Single-residue swaps in a nanobody against a putative quinol monooxygenase

The starting design was a 115-residue nanobody modelled against a putative quinol monooxygenase from Sphingomonadaceae. The structures and binding outcomes described here were all computed, and none was measured.

Target sequence: MPDLQHGSIATLIEFTVDVARLDEFLAYMAEVAPGTRSFAGNLGFWTYADPENPAHVVHHVAWDSLASQLRYMEWRESTGVFDMIRSFIIEGPQLTYWQLTDIY

Starting nanobody sequence: QVQLQESGGGLVQAGGSLRLSCAVSGITVSESGMYWYRQAPGKQRELVAIISTDGRTNYADSAKGRFTISRDNTKNTVYLQMDNLKPEDTAVYYCNALKDFRFYWGQGTQVTVSS

Structure prediction before any mutation:
């Protein structure tokens, strides 16, 4: 597990994909997610689905800094991955940033 | 057509204050991630401040306690209040928006802090 520290950043991204294309979306994510995990400053990447609607998802991405997260976002835009991800989305995305304050 | 236009830059003495504005058209600031970046000569562009769609703010360490990002949804405008300015704050300041996984950049406004 990556070492989460005080000051680590959690990015939460909530969206709904077209249910007819959900399997295609998941296959695409399996293809691109390793690039996220290997990007400098990444501390983790977890995906969640609404148990009552598997097309409604939250991605939780952990970064050592907000700057690393933003460099990652710029990279993905430049490579066209975000164009492909947008093509699956029917609602959202909603993106929020959280700073880790306490570990118990 | 999305446009971001920064204003409010200029020359200020160390210890002084400036308020930058970013007027946005083509997207709604309350539905976008909004950012201020800066770039000093010869340096990489660096993040200064974020205001998220839910209104929460985050700051780079160099800005904490001195800079405040805010927005006015009725004017579709984002602000950066910069207090206690230092010569190392000298840079071109850029407004940036993230909407639907797409970045939009302004042209930048120069801030120069003299000692």
């Amino acid at each position: 597990m990556p070492d989460l520290q005080h000051g680590s950043i959690a990015t939460l991204i909530e969206f709904t994909v077209d249910v007819a294309r959900l399997d295609e979306f998941l296959a695409y994510m399996a293809e691109v997610a390793p690039g996220t995990r290997s990007f400098a400053g990444n501390l983790g990447f977890w995906t969640y689905a609404d148990p009552e609607n598997p097309a409604h998802v939250v991605h939780h991405v952990a970064w050592d800094s907000l700057a690393s997260q933003l460099r990652y976002m710029e990279w993905r835009e430049s490579t066209g991955v975000f164009d492909m991800i947008r093509s699956f989305i029917i609602e959202g995305p909603q993106l929020t940033y959280w700073q880790l304050t306490d570990i118990y | 057509q999305v446009q971001l236009q920064e204003s409010g830059g200029g020359l200020v003495q160390a210890g002084g204050s400036l308020r930058l504005s970013c007027a946005v058209s083509g997207i709604t600031v309350s539905e976008s991630g909004m950012y201020w970046y800066r770039q000093a000569p010869g340096k990489q562009r660096e993040l200064v401040a974020i205001i998220s769609t839910d209104g929460r703010t985050n700051y780079a360490d160099s800005a904490k306690g001195r800079f405040t990002i805010s927005r006015d949804n009725t004017k579709n405008t984002v602000y950066l209040q910069m207090d206690n300015l230092k010569p190392e704050d000298t840079a071109v300041y850029y407004c940036n928006a993230l909407k639907d996984f797409r970045f939009y950049w302004g042209q930048g406004t120069q801030v120069t802090v003299s000692s």

Residues are numbered sequentially along each chain, without an antibody numbering scheme. The nanobody lay across a strand and the neighbouring helices of the target. Along the strand, binder Y35 and I50 met target Y97, while CDR2 residues T53, D54 and R56 met target Q94, T96 and W98, respectively. Framework residues Y37 and L47 rested against target L70. In CDR3, L98 and F103 touched target M73, F101 reached into a hydrophobic pocket, and R102 formed a salt bridge with target D83. Each variant carried one swap and was compared with the incumbent, the best design up to that point.

(1) R56->K, in CDR2, was expected to give a weaker binder than the starting design. The arginine had lain against target W98, and lysine keeps its charge but lacks the flat guanidinium group. No reliable pose emerged for the variant, however, so the loss could not be traced to that contact.

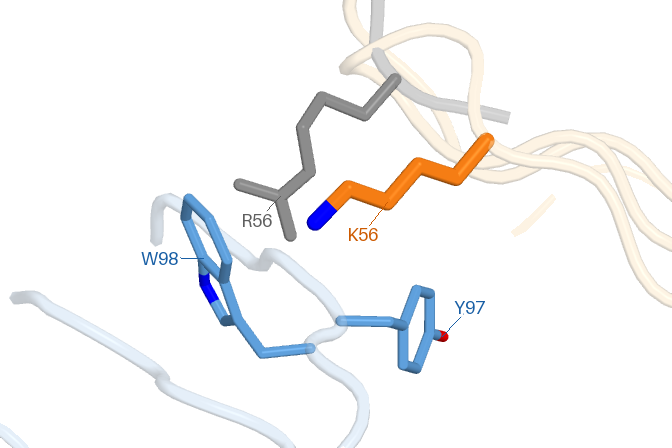
R56->K beside target Y97 and W98, with the old side chain in gray, the new one in orange and target residues in blue. Here and below, any dashes link polar atoms that lie close in one sampled model; the text counts only contacts that most of the models share.

(2) F101->V, in CDR3, also yielded a weaker predicted binder. The phenylalanine had been surrounded by target I13, M73, F82, I85, R86, I89 and P93. The variant could not be placed with confidence, but valine was probably too short to fill this largely hydrophobic pocket.

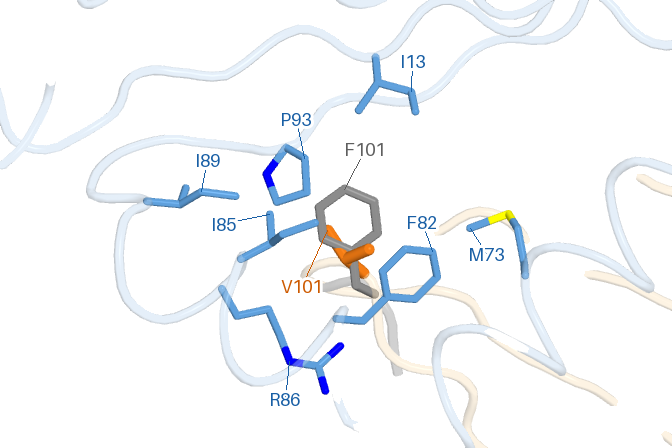
F101->V among target I13, M73, F82, I85, R86, I89 and P93.

(3) With S52->F in CDR2, the nanobody was expected to be a weaker binder. The serine had only grazed target L95 and Y97. The variant's pose was uncertain, though a plausible reading is that a phenyl ring found no room so close to the strand.

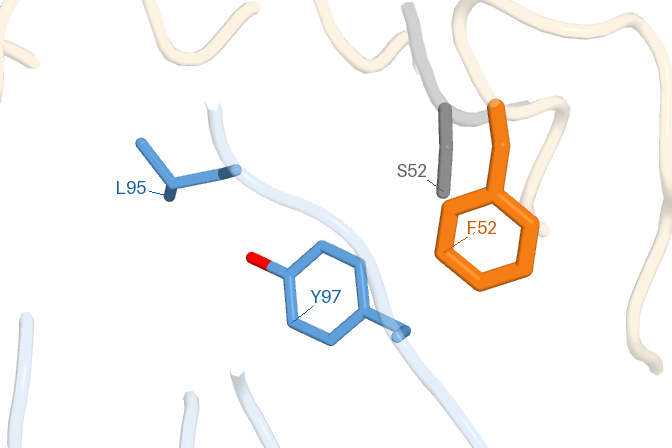
S52->F near target L95 and Y97.

(4) N58->L, in CDR2, produced what was expected to be a stronger binder. The asparagine had made only glancing contact with target L66 and Y97, whereas leucine settled against Y97. A nonpolar side chain of similar size presumably suited the aromatic ring better than an amide did. This variant became the incumbent.

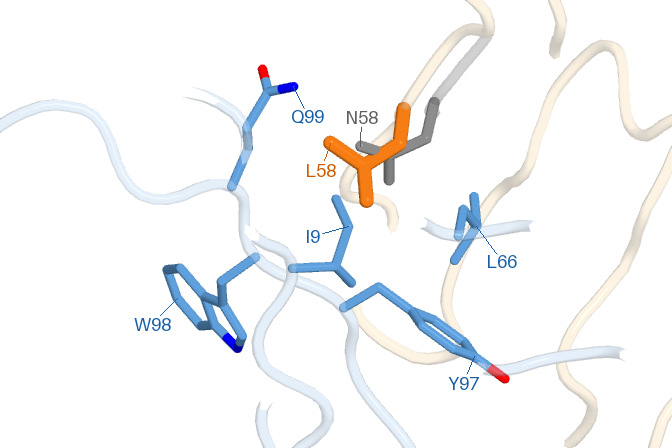
N58->L with target I9, L66, Y97, W98 and Q99.

(5) I50->R, in CDR2, left the design a weaker binder by prediction, and the incumbent stood. The isoleucine had nestled against target L66 and Y97. Arginine gave no dependable pose, perhaps because it brought a long, charged side chain into a close hydrophobic contact.

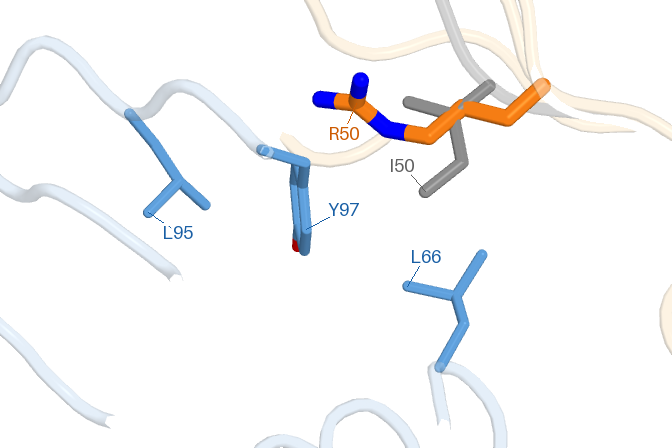
I50->R beside target L66, L95 and Y97.

(6) L98->F, in CDR3, was expected to make a stronger binder. Leucine had touched only target M73, while phenylalanine kept that contact and reached target F82 and L95 as well. Binder F101 also picked up target F15. The larger ring appeared to fill hydrophobic space between the helices and the strand. The new incumbent carried both L58 and F98.

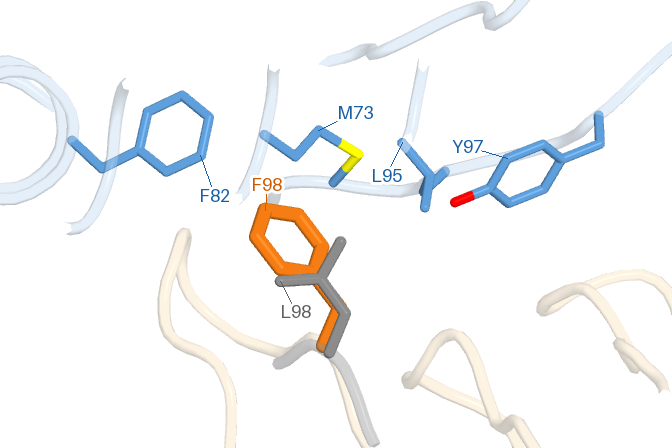
L98->F with target M73, F82, L95 and Y97.

(7) R56->K, now made on this incumbent, was expected to be neither a stronger nor a weaker binder. Lysine lay against target W98 as arginine had, suggesting that either long, positive side chain could serve there. The contrast with variant 1 showed that a swap's predicted effect could depend on the rest of the design. R56 was retained.

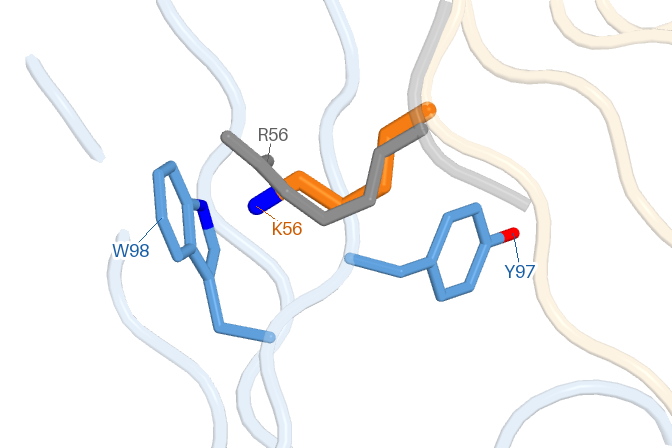
R56->K next to target Y97 and W98.

(8) After Y35->E in CDR1, a weaker binder was expected. Glutamate preserved the tyrosine's hydrogen bond to target Y97 but lost the close nonpolar contact with it. Hydrogen bonds appeared from binder S52 to the backbone of target Y97, and from the backbone of binder D100 and F101 to target R86. They evidently did not compensate, which suggested that the ring itself mattered.

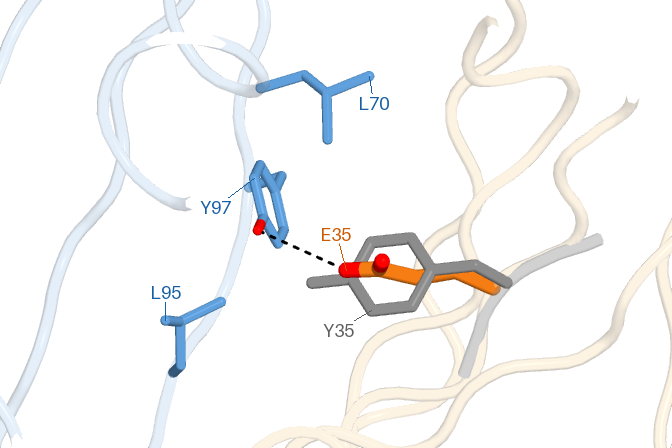
Y35->E near target L70, L95 and Y97.

(9) The S52->K variant was expected to be a far weaker binder. In the incumbent, the serine sat against target T96, and with lysine the complex had no trustworthy pose. Together with the phenylalanine result, this pointed to a tight site that rejected large side chains, whether aromatic or charged.

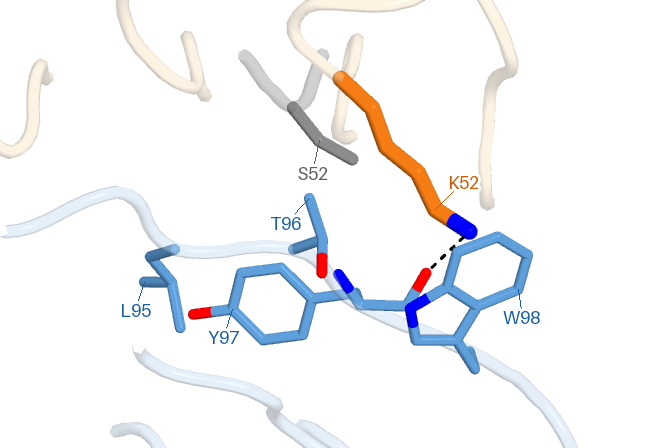
S52->K alongside target L95, T96, Y97 and W98.

(10) L58->S likewise gave a far weaker predicted binder. In the incumbent's model the leucine only brushed target I9 and Y97, and serine made no consistent contact. So light a contact did not explain so large a drop, although the direction agreed with variant 4 in favouring a nonpolar residue here.

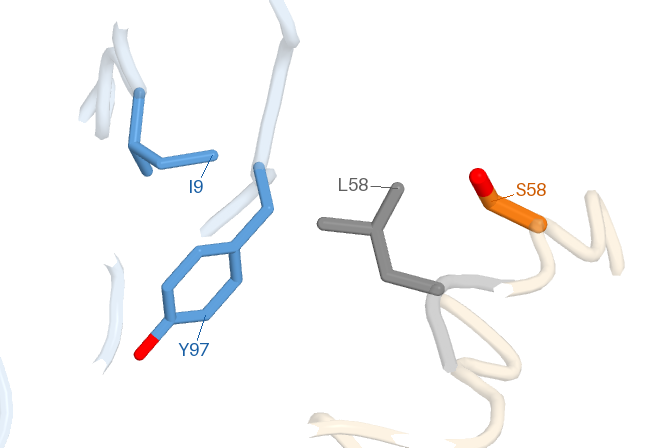
L58->S with target I9 and Y97.

(11) F98->M was expected to be a weaker binder than the incumbent. Methionine still reached target M73 and L95 but not F82, and binder F101 lost target F15. The contacts gained in variant 6 with those two aromatic residues were thus undone, even as backbone hydrogen bonds formed from binder D100 and F101 to target R86. A broad, rigid ring seemed to fit better than either aliphatic side chain.

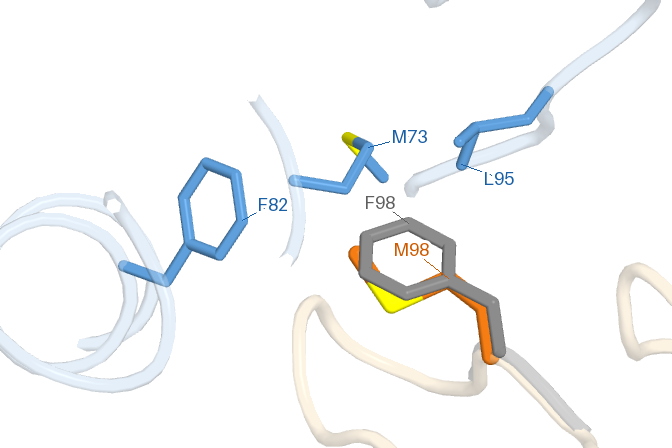
F98->M among target M73, F82 and L95.

(12) Y35->G resulted in a weaker expected binder. Without a side chain, the position lost both its hydrogen bond and its packing with target Y97. Binder L58 gained target Q99, and the backbone of binder D100 bonded to target R86, but neither apparently replaced the tyrosine.

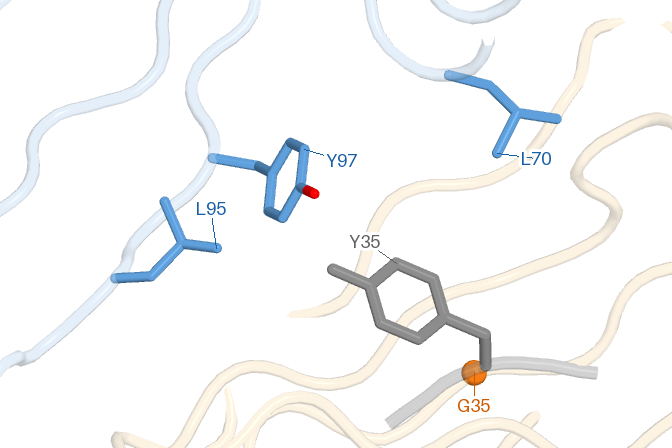
Y35->G beside target L70, L95 and Y97.

(13) For D54->G, in CDR2, the prediction was again a weaker binder. The aspartate had leaned on target T96, while glycine held no steady contact. Losing that contact, or loosening the loop, may have outweighed a backbone hydrogen bond gained between binder F101 and target R86.

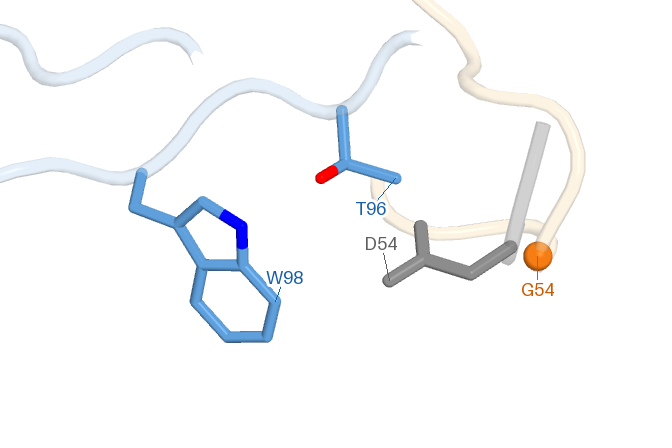
D54->G near target T96 and W98.

(14) D100->E, in CDR3, was expected to be about as strong a binder as the incumbent, which stayed in place. Aspartate had rested against target R86, and glutamate hydrogen-bonded to it through the backbone. Both kept a negative charge near the arginine, which may be why the extra length made little difference.

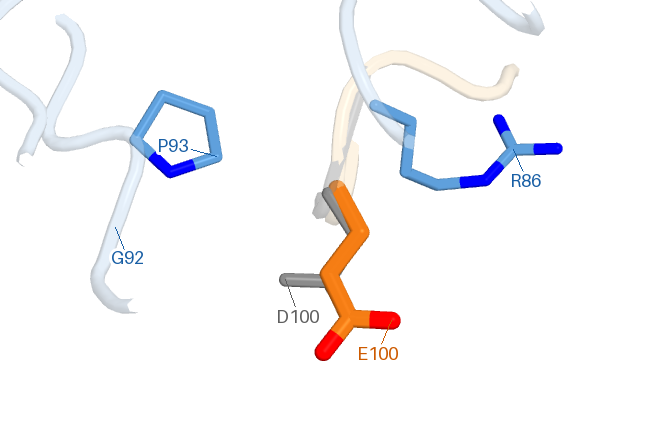
D100->E with target R86, G92 and P93.

(15) D100->L was expected to make the nanobody a weaker binder. Leucine kept the aspartate's contact with target R86 and added P93, and the backbone of binder F101 bonded to R86. The contacts alone therefore did not account for the result. Loss of the negative charge near the arginine was a possible cause, although neither acid had formed a salt bridge with it.

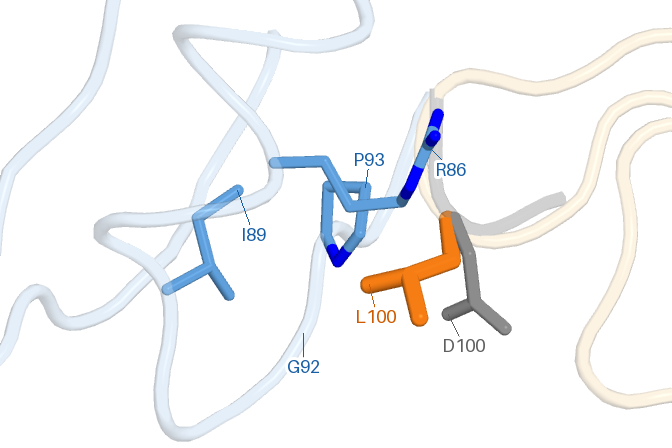
D100->L beside target R86, I89, G92 and P93.

(16) F101->T led to a design expected to be a far weaker binder. In the incumbent, the ring was enclosed by target I13, F15, F82, I85, I89 and P93. Threonine, like valine, left the pose unresolved. Both are short, branched residues that would probably leave the pocket unfilled, and threonine would also put a hydroxyl in nonpolar surroundings.

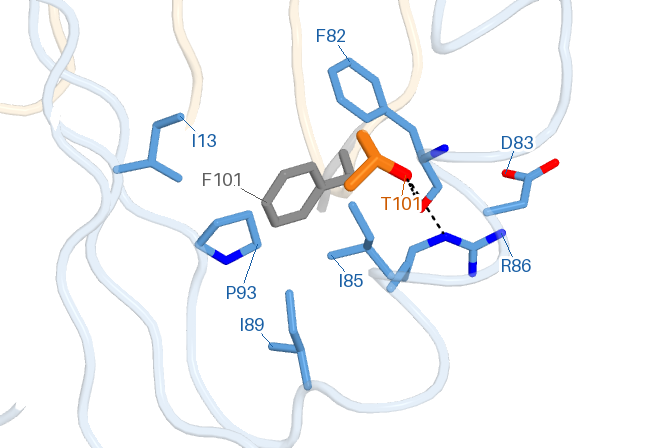
F101->T among target I13, F82, D83, I85, R86, I89 and P93.

(17) With G33->V in CDR1, the design was expected to be a far stronger binder. Glycine had made no lasting contact, whereas valine fitted against target L95 and Y97. Nearby, binder S52 gained a hydrogen bond to the backbone of target Y97, binder T53 closed on target Q94, and binder L58 on target Y97, although binder F101 lost target I13. Valine probably filled a gap and helped seat CDR2 along the strand. This variant became the incumbent.

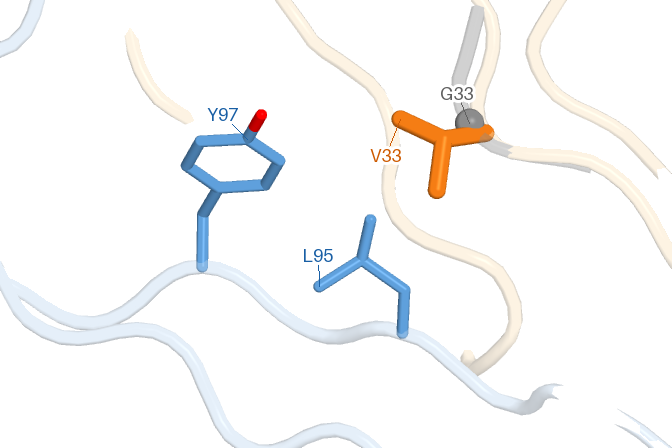
G33->V next to target L95 and Y97.

(18) R56->Q was expected to be a weaker binder and was not kept. Glutamine still lay against target W98, but binder V33 lost its contact with target Y97. Since lysine had been tolerated in one background, a positive charge beside the tryptophan ring may have helped, though variant 1 showed that charge alone was no guarantee.

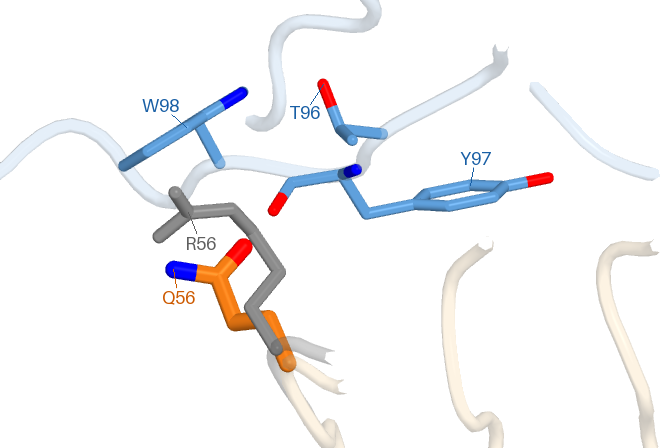
R56->Q with target T96, Y97 and W98.

The best design overall was variant 17, which carried G33->V, N58->L and L98->F. It was expected to be a far stronger binder than the starting design, and its interface was modelled with confidence.

Final nanobody sequence: QVQLQESGGGLVQAGGSLRLSCAVSGITVSESVMYWYRQAPGKQRELVAIISTDGRTLYADSAKGRFTISRDNTKNTVYLQMDNLKPEDTAVYYCNAFKDFRFYWGQGTQVTVSS

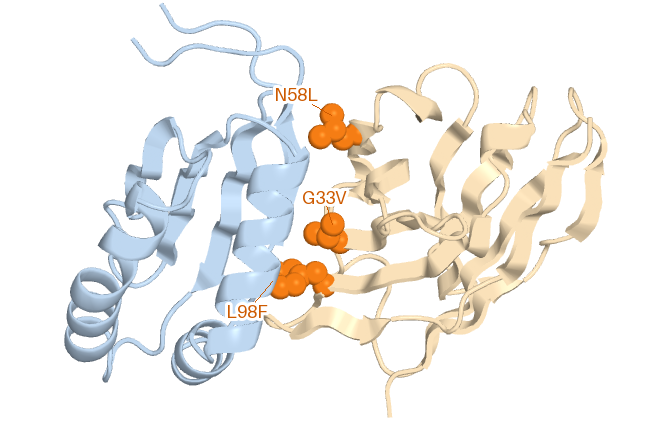
The final complex, with the target in pale blue, the binder in pale orange and the side chains that differ from the start as orange spheres.

For this target, the predictions favoured hydrophobic coverage of two adjoining sites. The first was the pocket between the helices and the strand, which called for aromatic rings: binder F101 against target F15, F82, I85, I89 and P93, and binder F98 against target M73, F82 and L95. The second centred on target Y97, where the preferred binder residues were valine at 33, tyrosine at 35, isoleucine at 50 and leucine at 58. Along the strand, the models favoured a small serine at binder position 52, aspartate at 54 and arginine at 56, with lysine a conditional substitute. Either acidic residue served at binder position 100, near target R86. Binder L47, T53, R102 and F103 also lay in the interface but were never varied.

The predictions argued against shrinking the binder's rings at 35, 98 or 101, adding bulk at 52, placing charge at 35 or 50, using small polar residues at 58, and removing the charge at 54, 56 or 100. Extra backbone hydrogen bonds to target R86 appeared in several weaker predicted binders and were a poor guide. Each modelled gain came instead from a nonpolar side chain that met more of the target's hydrophobic surface.